Designing a minibinder against a pentapeptide repeat protein

The binder covers a surface of loops on a pentapeptide repeat-containing protein from Clostridioides mangenotii. Here, exposed hydrophobic and aromatic side chains lie among acidic, basic and other polar groups. All structures and binding outcomes below come from computation, not measurement.

Target sequence: MVKLINIDKPKISEVLTEIENIYDQLVIDNKIECSLVEDKIIEGLDNLKLSFDSCIFKNVVFIDCDLKKLDLLDVVFENCDFSNCIFSDSSIYRVEFKNCKLLGTRFDDSFFKNVVFENSMARFSNFSYSKFSGLNLIQSDFSEAIFQEVKNEKFALDQVELNRAIFTGTKLKNLDLSSSNAEDMEVRIEDIRGVKCSVAQALDFTKLMGIKIK

Starting binder sequence: MTEEEKAEANRMAKKLILEGKSVDEAFAIVKRHFEEKFGRPLTQEENLELDKAFMVKWYAVRKELEQ

A model of the two together, with the target as the first chain:
């Protein structure tokens, strides 16, 4: 098991209001706080600059939602689907994504602190130009995902699929790839200094120097 | 999607960022172009592949412009 970043967990209110009509909250207040949102389908939200604070979302599907500049503080998403949704320019602080689908989901230009993605399906997701100040990816599929030009301060992986993921412009120092599938991961040679990997993975990286393995 | 189609998407991405389009405006233009070319909506897999190719190029050009 790879050593993970020590992160703070979401601080969820002891009393949560069960939300019956989510659209009233999302349209009128731009904020959901101290709430449980369960078994909902949310469609077509567009650029509302929402804030979720001290909330639990369970079994929620977001369809065609554009939630740029989302402010997440102390939130748990469990068994939620954000596929093809846009969360660009978001601030994500003390958040858990558990058993979520994030196929093609955009998190570009976003800030992540004290965040975990666990048991999640995030193929083709996009984190480009984000800052990772405390992010763990655990037992999740990020194959084909884009991590271009990420400012990597605190980031760890354990048992993650990263095949064909793009890491160009992202410094990988101290990132441990050894428990994960990094096949065909795209990196630049100048960015892998200090990466931790298996012998097999190290051999794969020799291709960056023009070495051919027989 | 074929490598030729991905290369076309890349050329469009570079052109559109230089024209000052937002990434959302630009991708919408690229997606519409290929849907018209194919005469049908993109499949989910085609949309994901197009998005990846477009975004990879978009951010590479963004980096060049910042320098």
């Amino acid at each position: 098991m790879v050593k993970l970043i020590n992160i703070d967990k979401p601080k969820i209110s002891e009393v949560l209001t069960e939300i019956e009509n989510i659209y009233d909250q999302l349209v009128i207040d731009n904020k959901i706080e101290c709430s449980l949102v369960e078994d909902k389908i949310i469609e077509g939200l567009d650029n509302l600059k929402l804030s979720f604070d001290s909330c639990i979302f369970k079994n929620v599907v977001f369809i065609d939602c554009d939630l740029k500049k989302l402010d997440l503080l102390d939130v748990v998403f469990e068994n939620c689907d954000f596929s093809n949704c846009i969360f660009s320019d978001s601030s994500i602080y003390r958040v858990e994504f558990k058993n979520c689908k994030l196929l093609g989901t955009r998190f570009d230009d976003s800030f992540f602190k004290n965040v975990v993605f666990e048991n999640s399906m995030a193929r083709f997701s996009n984190f480009s130009y984000s800052k990772f100040s405390g992010l763990n990816l655990i037992q999740s599929d990020f194959s084909e995902a884009i991590f271009q030009e990420v400012k990597n301060e605190k980031f760890a992986l354990d048992q993650v699929e990263l095949n064909r993921a793009i890491f160009t412009g992202t410094k990988l120092k101290n990132l441990d790839l050894s428990s994960s599938n990094a096949e065909d991961m795209e990196v630049r040679i100048e960015d892998i200094r200090g990466v931790k990997c298996s012998v097999a993975q190290a051999l794969d990286f020799t291709k960056l120097m023009g070495i051919k393995i027989k | 999607m074929t490598e030729e189609e991905k290369a076309e998407a890349n050329r469009m991405a570079k052109k559109l960022i230089l024209e000052g389009k937002s990434v959302d405006e630009a991708f919408a233009i690229v997606k519409r172009h290929f849907e018209e070319k194919f005469g049908r909506p993109l499949t989910q897999e085609e949309n994901l592949e197009l998005d990846k190719a477009f975004m990879v190029k978009w951010y590479a050009v963004r980096k060049e412009l910042e320098q």

The 67-residue binder meets the target mainly through helix 3. Its L48, K52 and V56 cover a hydrophobic strip formed by target L103, F124, I146 and I166, while its Y59, R62, K63 and E66 gather around target Y129. From helix 2, binder D24 pairs with target K68 and R106. Each trial swaps binder residues in the working design, the best so far, and is compared with it.

Trial 1. What do L48M and V56W do in helix 3?

Prediction: The variant binds far worse in the model. The original leucine rests on target L103 and F124, and the valine on target I146 and Q148. After the swaps, no reliable placement emerges. Tryptophan may be too bulky here, but either swap could be responsible.

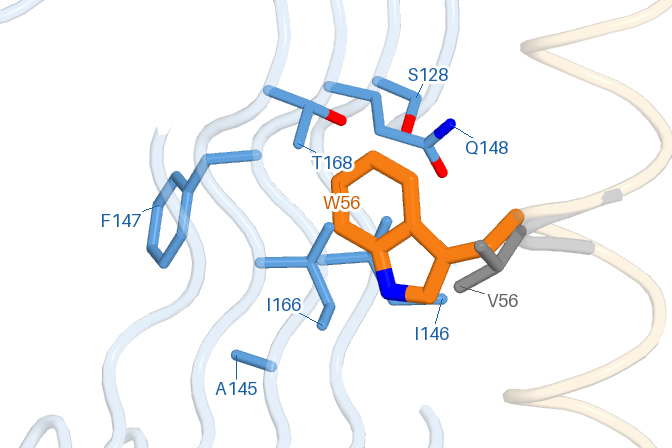
V56W, overlaid on the earlier pose, with the old side chain gray, the new one orange and target residues, including I146, Q148 and I166, blue. Each close-up shows one of several predicted models, with close polar atoms joined by dashes; only those that persist from model to model count as bonds in the text.

Trial 2. How does the binder fare with E25A in helix 2 and E64L in helix 3?

Prediction: It is expected to bind much worse. Neither glutamate has a lasting target contact, yet the variant's position becomes uncertain. The contacts do not explain this.

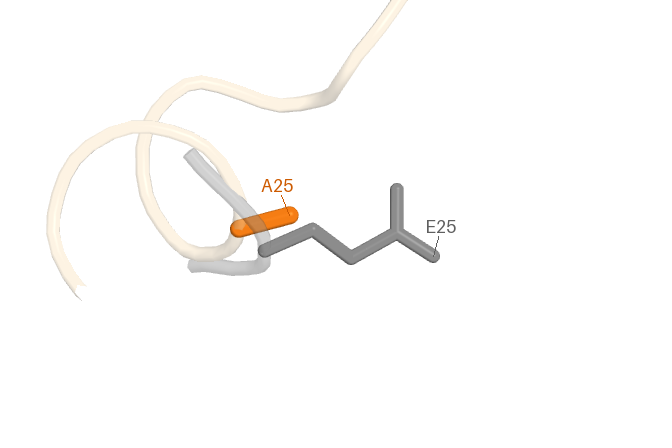
E25A, overlaid on the earlier pose, with no target residue near enough to draw.

Trial 3. What follows from E49Q in helix 3?

Prediction: Computed binding stays about the same. Glutamate and its neutral counterpart both just graze target F124, suggesting that the charge matters little. The starting binder remains the working design.

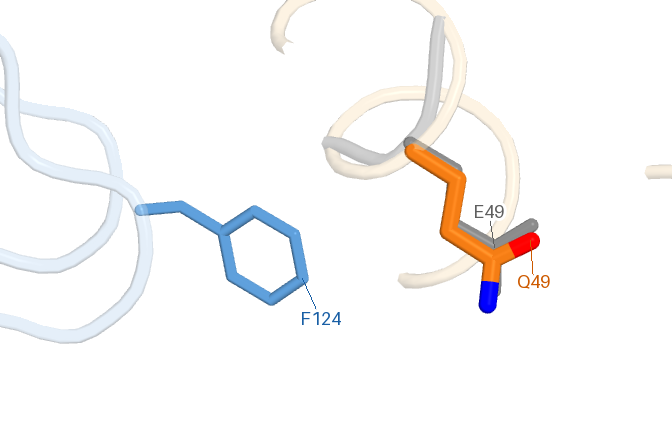
E49Q beside target F124.

Trial 4. What does K52R do in helix 3?

Prediction: This variant is predicted to bind better, and becomes the working design. Both side chains lie against target F124, E144, I146 and I166 and hydrogen-bond to the backbone of target R164. Arginine trades lysine's salt bridge with target E144 for a hydrogen bond to that residue's backbone. Its broader charged tip, with more hydrogen-bond donors, may suit these backbone groups.

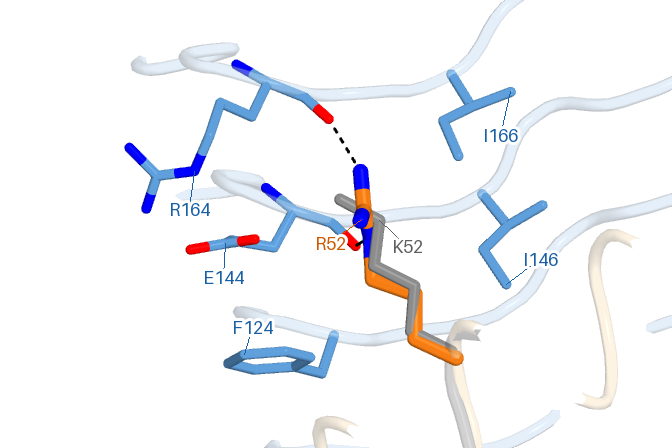
K52R among target F124, E144, I146, R164 and I166.

Trial 5. What happens with V23Y in helix 2 and A60H in helix 3?

Prediction: Modelled binding is far worse. Beforehand, binder V23 only brushes target R106, and binder A60 target Q148. With both enlarged, the binder cannot be placed with confidence, perhaps because these edge positions have little room.

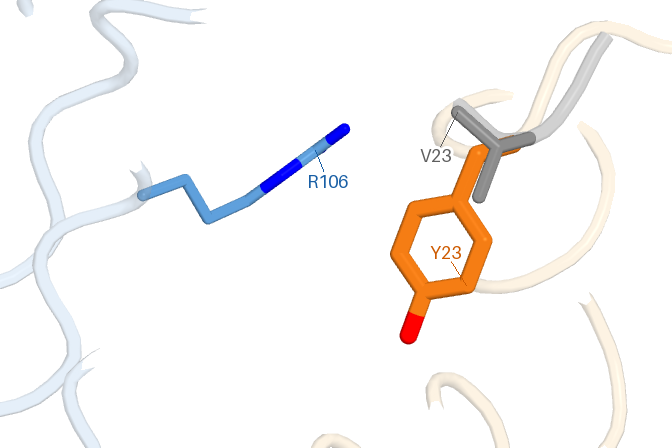
V23Y near target R106.

Trial 6. How do D51N and K63R, both in helix 3, affect binding?

Prediction: The design is predicted to bind better, and both swaps carry forward. Binder position 51 has no lasting target contact either way. At 63, arginine keeps the salt bridge to target E149 and the backbone hydrogen bond to target Y129, though it approaches the like-charged target R188. Elsewhere, binder E49 settles against target F124, and binder Y59 gains packing and a hydrogen bond with target N126. These indirect gains may explain the result, but neither swap alone can be credited.

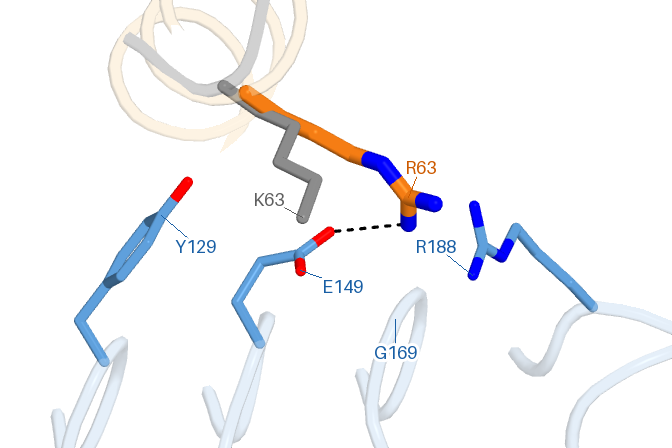
K63R with target Y129, E149 and R188.

Trial 7. What comes of E45M and R52M in helix 3?

Prediction: Far worse binding is expected. Binder M45 rests on target F124, which the glutamate hardly reaches. Binder M52 keeps arginine's packing partners but loses the hydrogen bonds to the backbones of target E144 and R164. Binder Y59 also loses touch with target N126 and Q148. Hydrophobic contact seems a poor substitute for these polar links, though the two swaps are not separated.

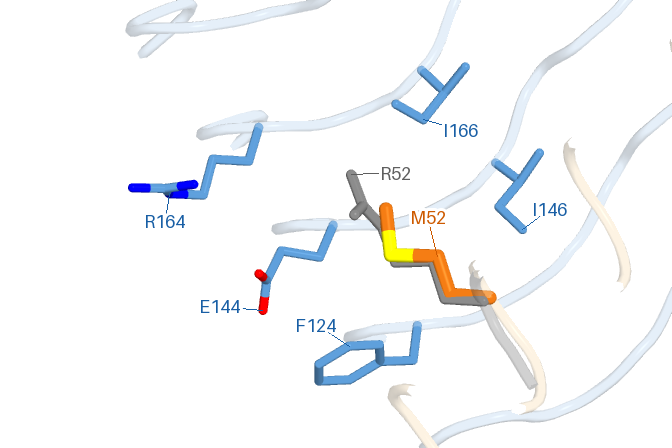
R52M among target F124, E144, I146, R164 and I166.

Trial 8. What does E49Q do now that this position rests on target F124?

Prediction: Computed binding is essentially unchanged, and binder E49 stays. Glutamine lies against the target ring as glutamate does, so this contact probably depends more on their shared shape than on charge.

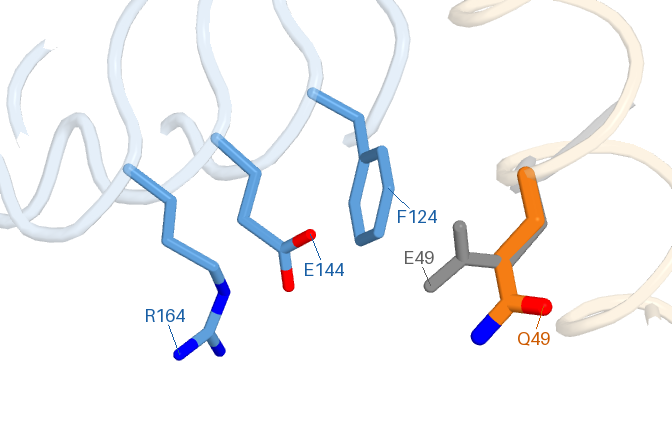
E49Q with target F124, E144 and R164.

Trial 9. What is the effect of F27W in helix 2, with Q44E and R52K in helix 3?

Prediction: The combination is predicted to bind better, and all three enter the working design. Neither ring at binder position 27 steadily touches the target. Binder Q44 skims target N84 and L103, and its replacement skims only L103. Lysine at 52 restores the salt bridge with target E144 in place of the backbone hydrogen bond. Given trial 4, this does not show that lysine beats arginine, since the other swaps may supply the gain.

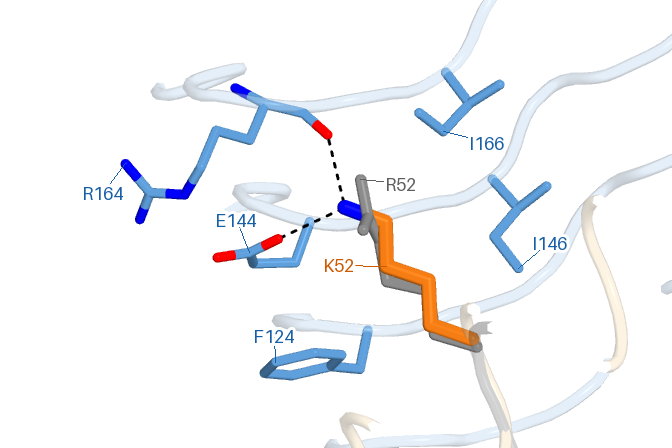
R52K among target F124, E144, I146, R164 and I166.

Trial 10. How does V23E in helix 2 fare alongside E45K and A60L in helix 3?

Prediction: The variant is expected to bind far worse. The original residues make only glancing contact, V23 with target R106, E45 with target R123 and F124, and A60 with target Q148. No dependable arrangement emerges afterward. As in trial 5, binder positions 23 and 60 both grow, which hints at crowding, although the charge changes could also matter.

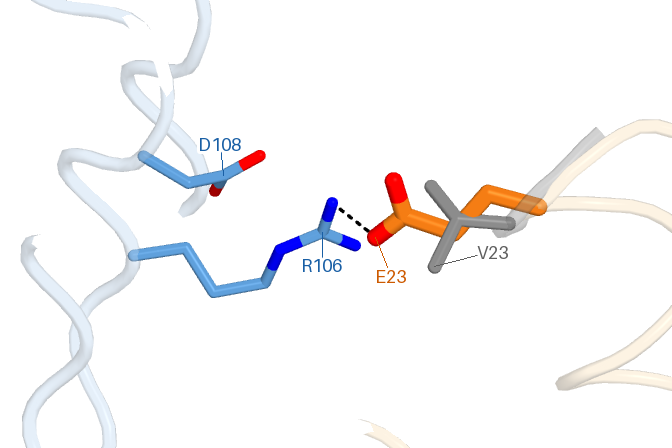
V23E near target R106 and D108.

Trial 11. What do K52Y and R62H do in helix 3?

Prediction: Modelled binding is much worse. Binder K52 and R62 form salt bridges with target E144 and D109 respectively, and the variant has no trustworthy bound position. Tyrosine and a mostly neutral histidine are unlikely to replace those charge pairs.

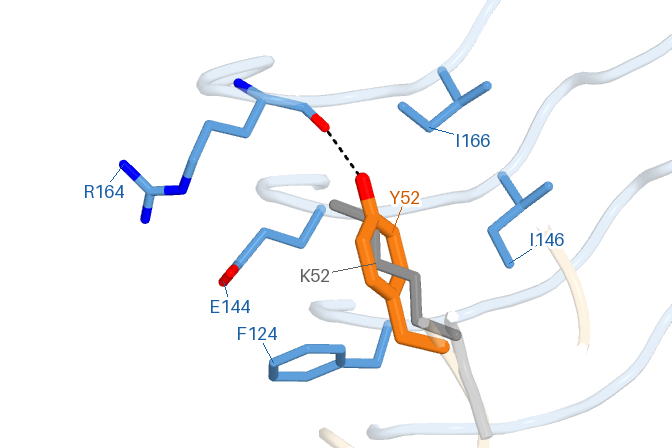
K52Y with target F124, E144, I146, R164 and I166.

Trial 12. What follows from D24L in helix 2, with N47H and R62K in helix 3?

Prediction: This design is predicted to bind far worse. Leucine at 24 touches target K68 but gives up the salt bridges to target K68 and R106, a loss that may outweigh removing a like charge near target D66. Binder position 47 still only grazes target N84, and binder K62 keeps arginine's contacts with target D109 and Y129. Binder Y59 loses its hold on target N126. D24L is a plausible cause, but is not tested alone.

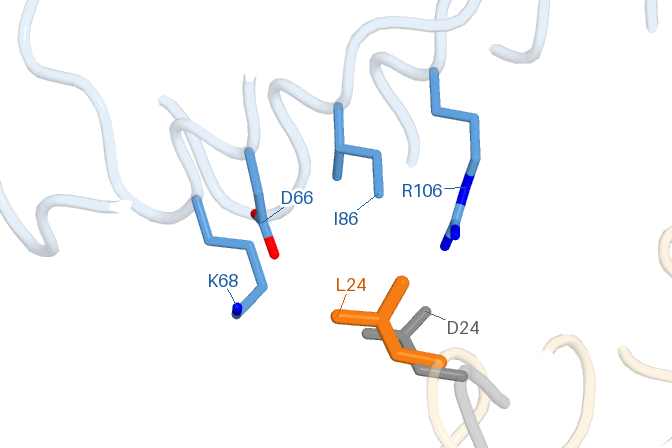
D24L with target D66, K68, I86 and R106.

Trial 13. How does the binder respond to E44I in helix 3?

Prediction: Expected binding is about the same, so binder E44 stays. Glutamate scarcely reaches target L103, and isoleucine makes no lasting contact, consistent with a position on the fringe of the interface.

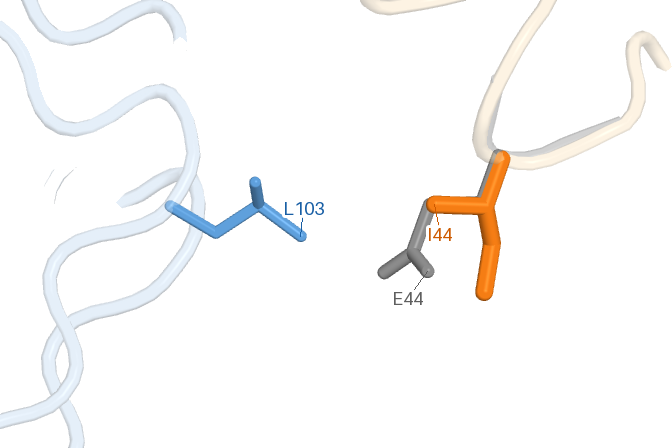
E44I near target L103.

Trial 14. What does K52F do in helix 3?

Prediction: It is predicted to bind worse. Phenylalanine covers the same target residues but cannot form lysine's salt bridge to target E144 or its hydrogen bond to the target R164 backbone. Binder V56 also loses packing with target Q148, and binder Y59 its contacts with target N126. This lone swap suggests that the site favors a positive, hydrogen-bonding tip as well as hydrophobic contact.

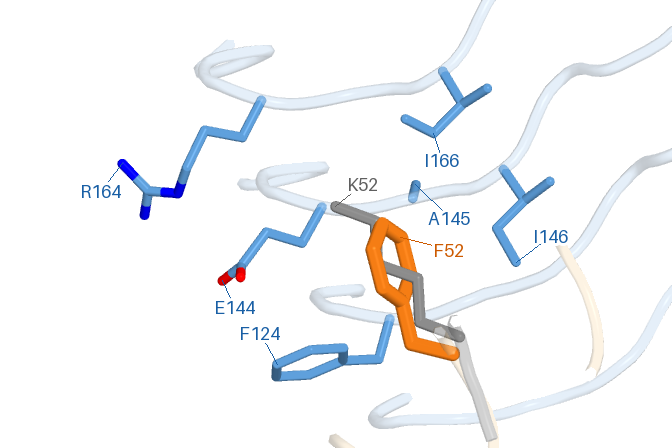
K52F among target F124, E144, I146, R164 and I166.

Trial 15. What happens with V56K and Y59H in helix 3?

Prediction: Computed binding is far worse. Lysine at 56 gains a salt bridge with target E186 but loses valine's packing against target I146 and Q148. Histidine at 59 gains a backbone hydrogen bond with target Y129 but lacks tyrosine's hydrogen bonds to target D108 and N126, probably because it is shorter. The new links apparently fail to cover the losses, though each swap's share is unknown.

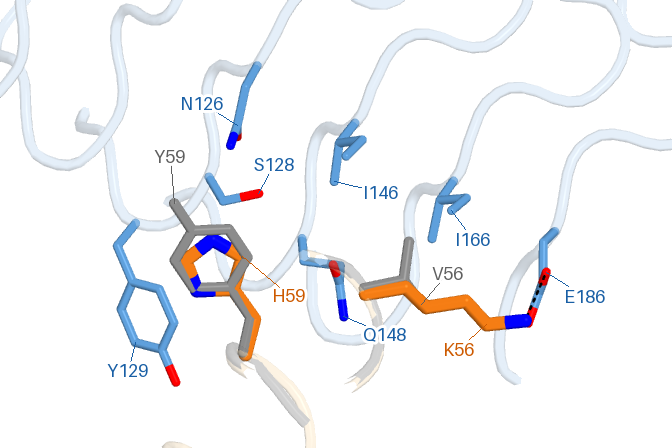
Y59H and V56K with target N126, Y129, I146, Q148 and E186.

Trial 16. What is the effect of R62N in helix 3?

Prediction: The binder is predicted to bind far worse. Arginine pairs with target D109 and lies along target Y129, whereas the short, neutral asparagine merely brushes Y129. Both reach and charge probably matter here.

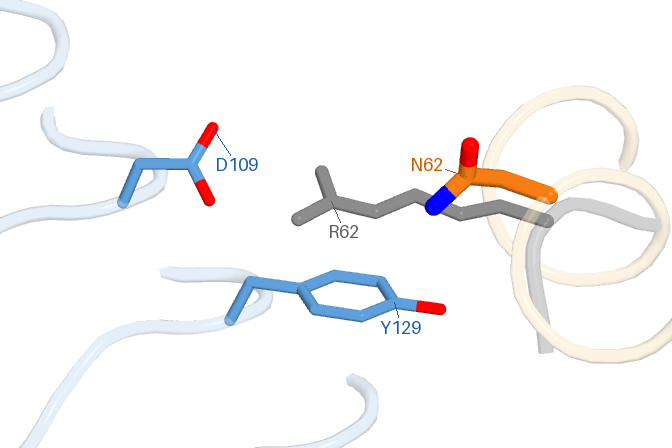
R62N with target D109 and Y129.

The best design overall comes from trial 9 and is predicted to bind far better than the start, with a confidently modelled interface. It carries F27W, Q44E, D51N and K63R, with position 52 back at lysine.

Final binder sequence: MTEEEKAEANRMAKKLILEGKSVDEAWAIVKRHFEEKFGRPLTEEENLELNKAFMVKWYAVRRELEQ

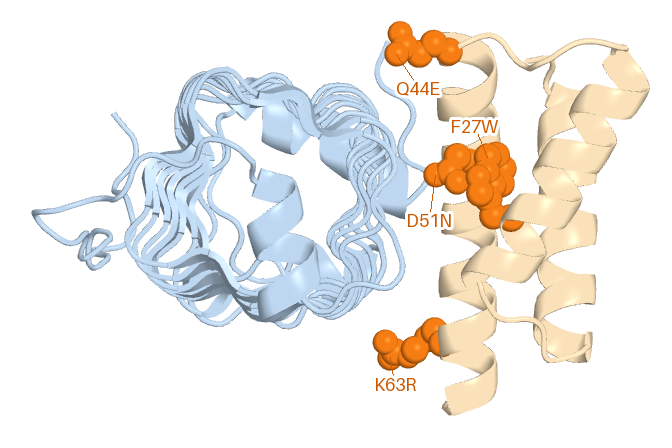
The final complex, with the target pale blue, the binder pale orange and side chains that differ from the start as orange spheres.

The predictions favor a helix that covers the target's hydrophobic strip while reaching its acidic groups with long, positive side chains. That means lysine or arginine at binder position 52 for target E144, and arginine at 62 and 63 for target D109 and E149. Single swaps support the choices at 52 and 62 most directly. Combined swaps favor keeping the binder's hydrophobic L48 and compact V56 on the strip, its Y59 for ring packing and hydrogen bonds to target D108 and N126, and its acidic D24 opposite target K68 and R106.

Binder positions 44 and 49 tolerate the swaps tried. The predictions argue against neutral side chains at 52 or 62, against enlarging 23 and 60 together, and against assuming that residues without target contacts, such as binder E25 and E64, are free to change.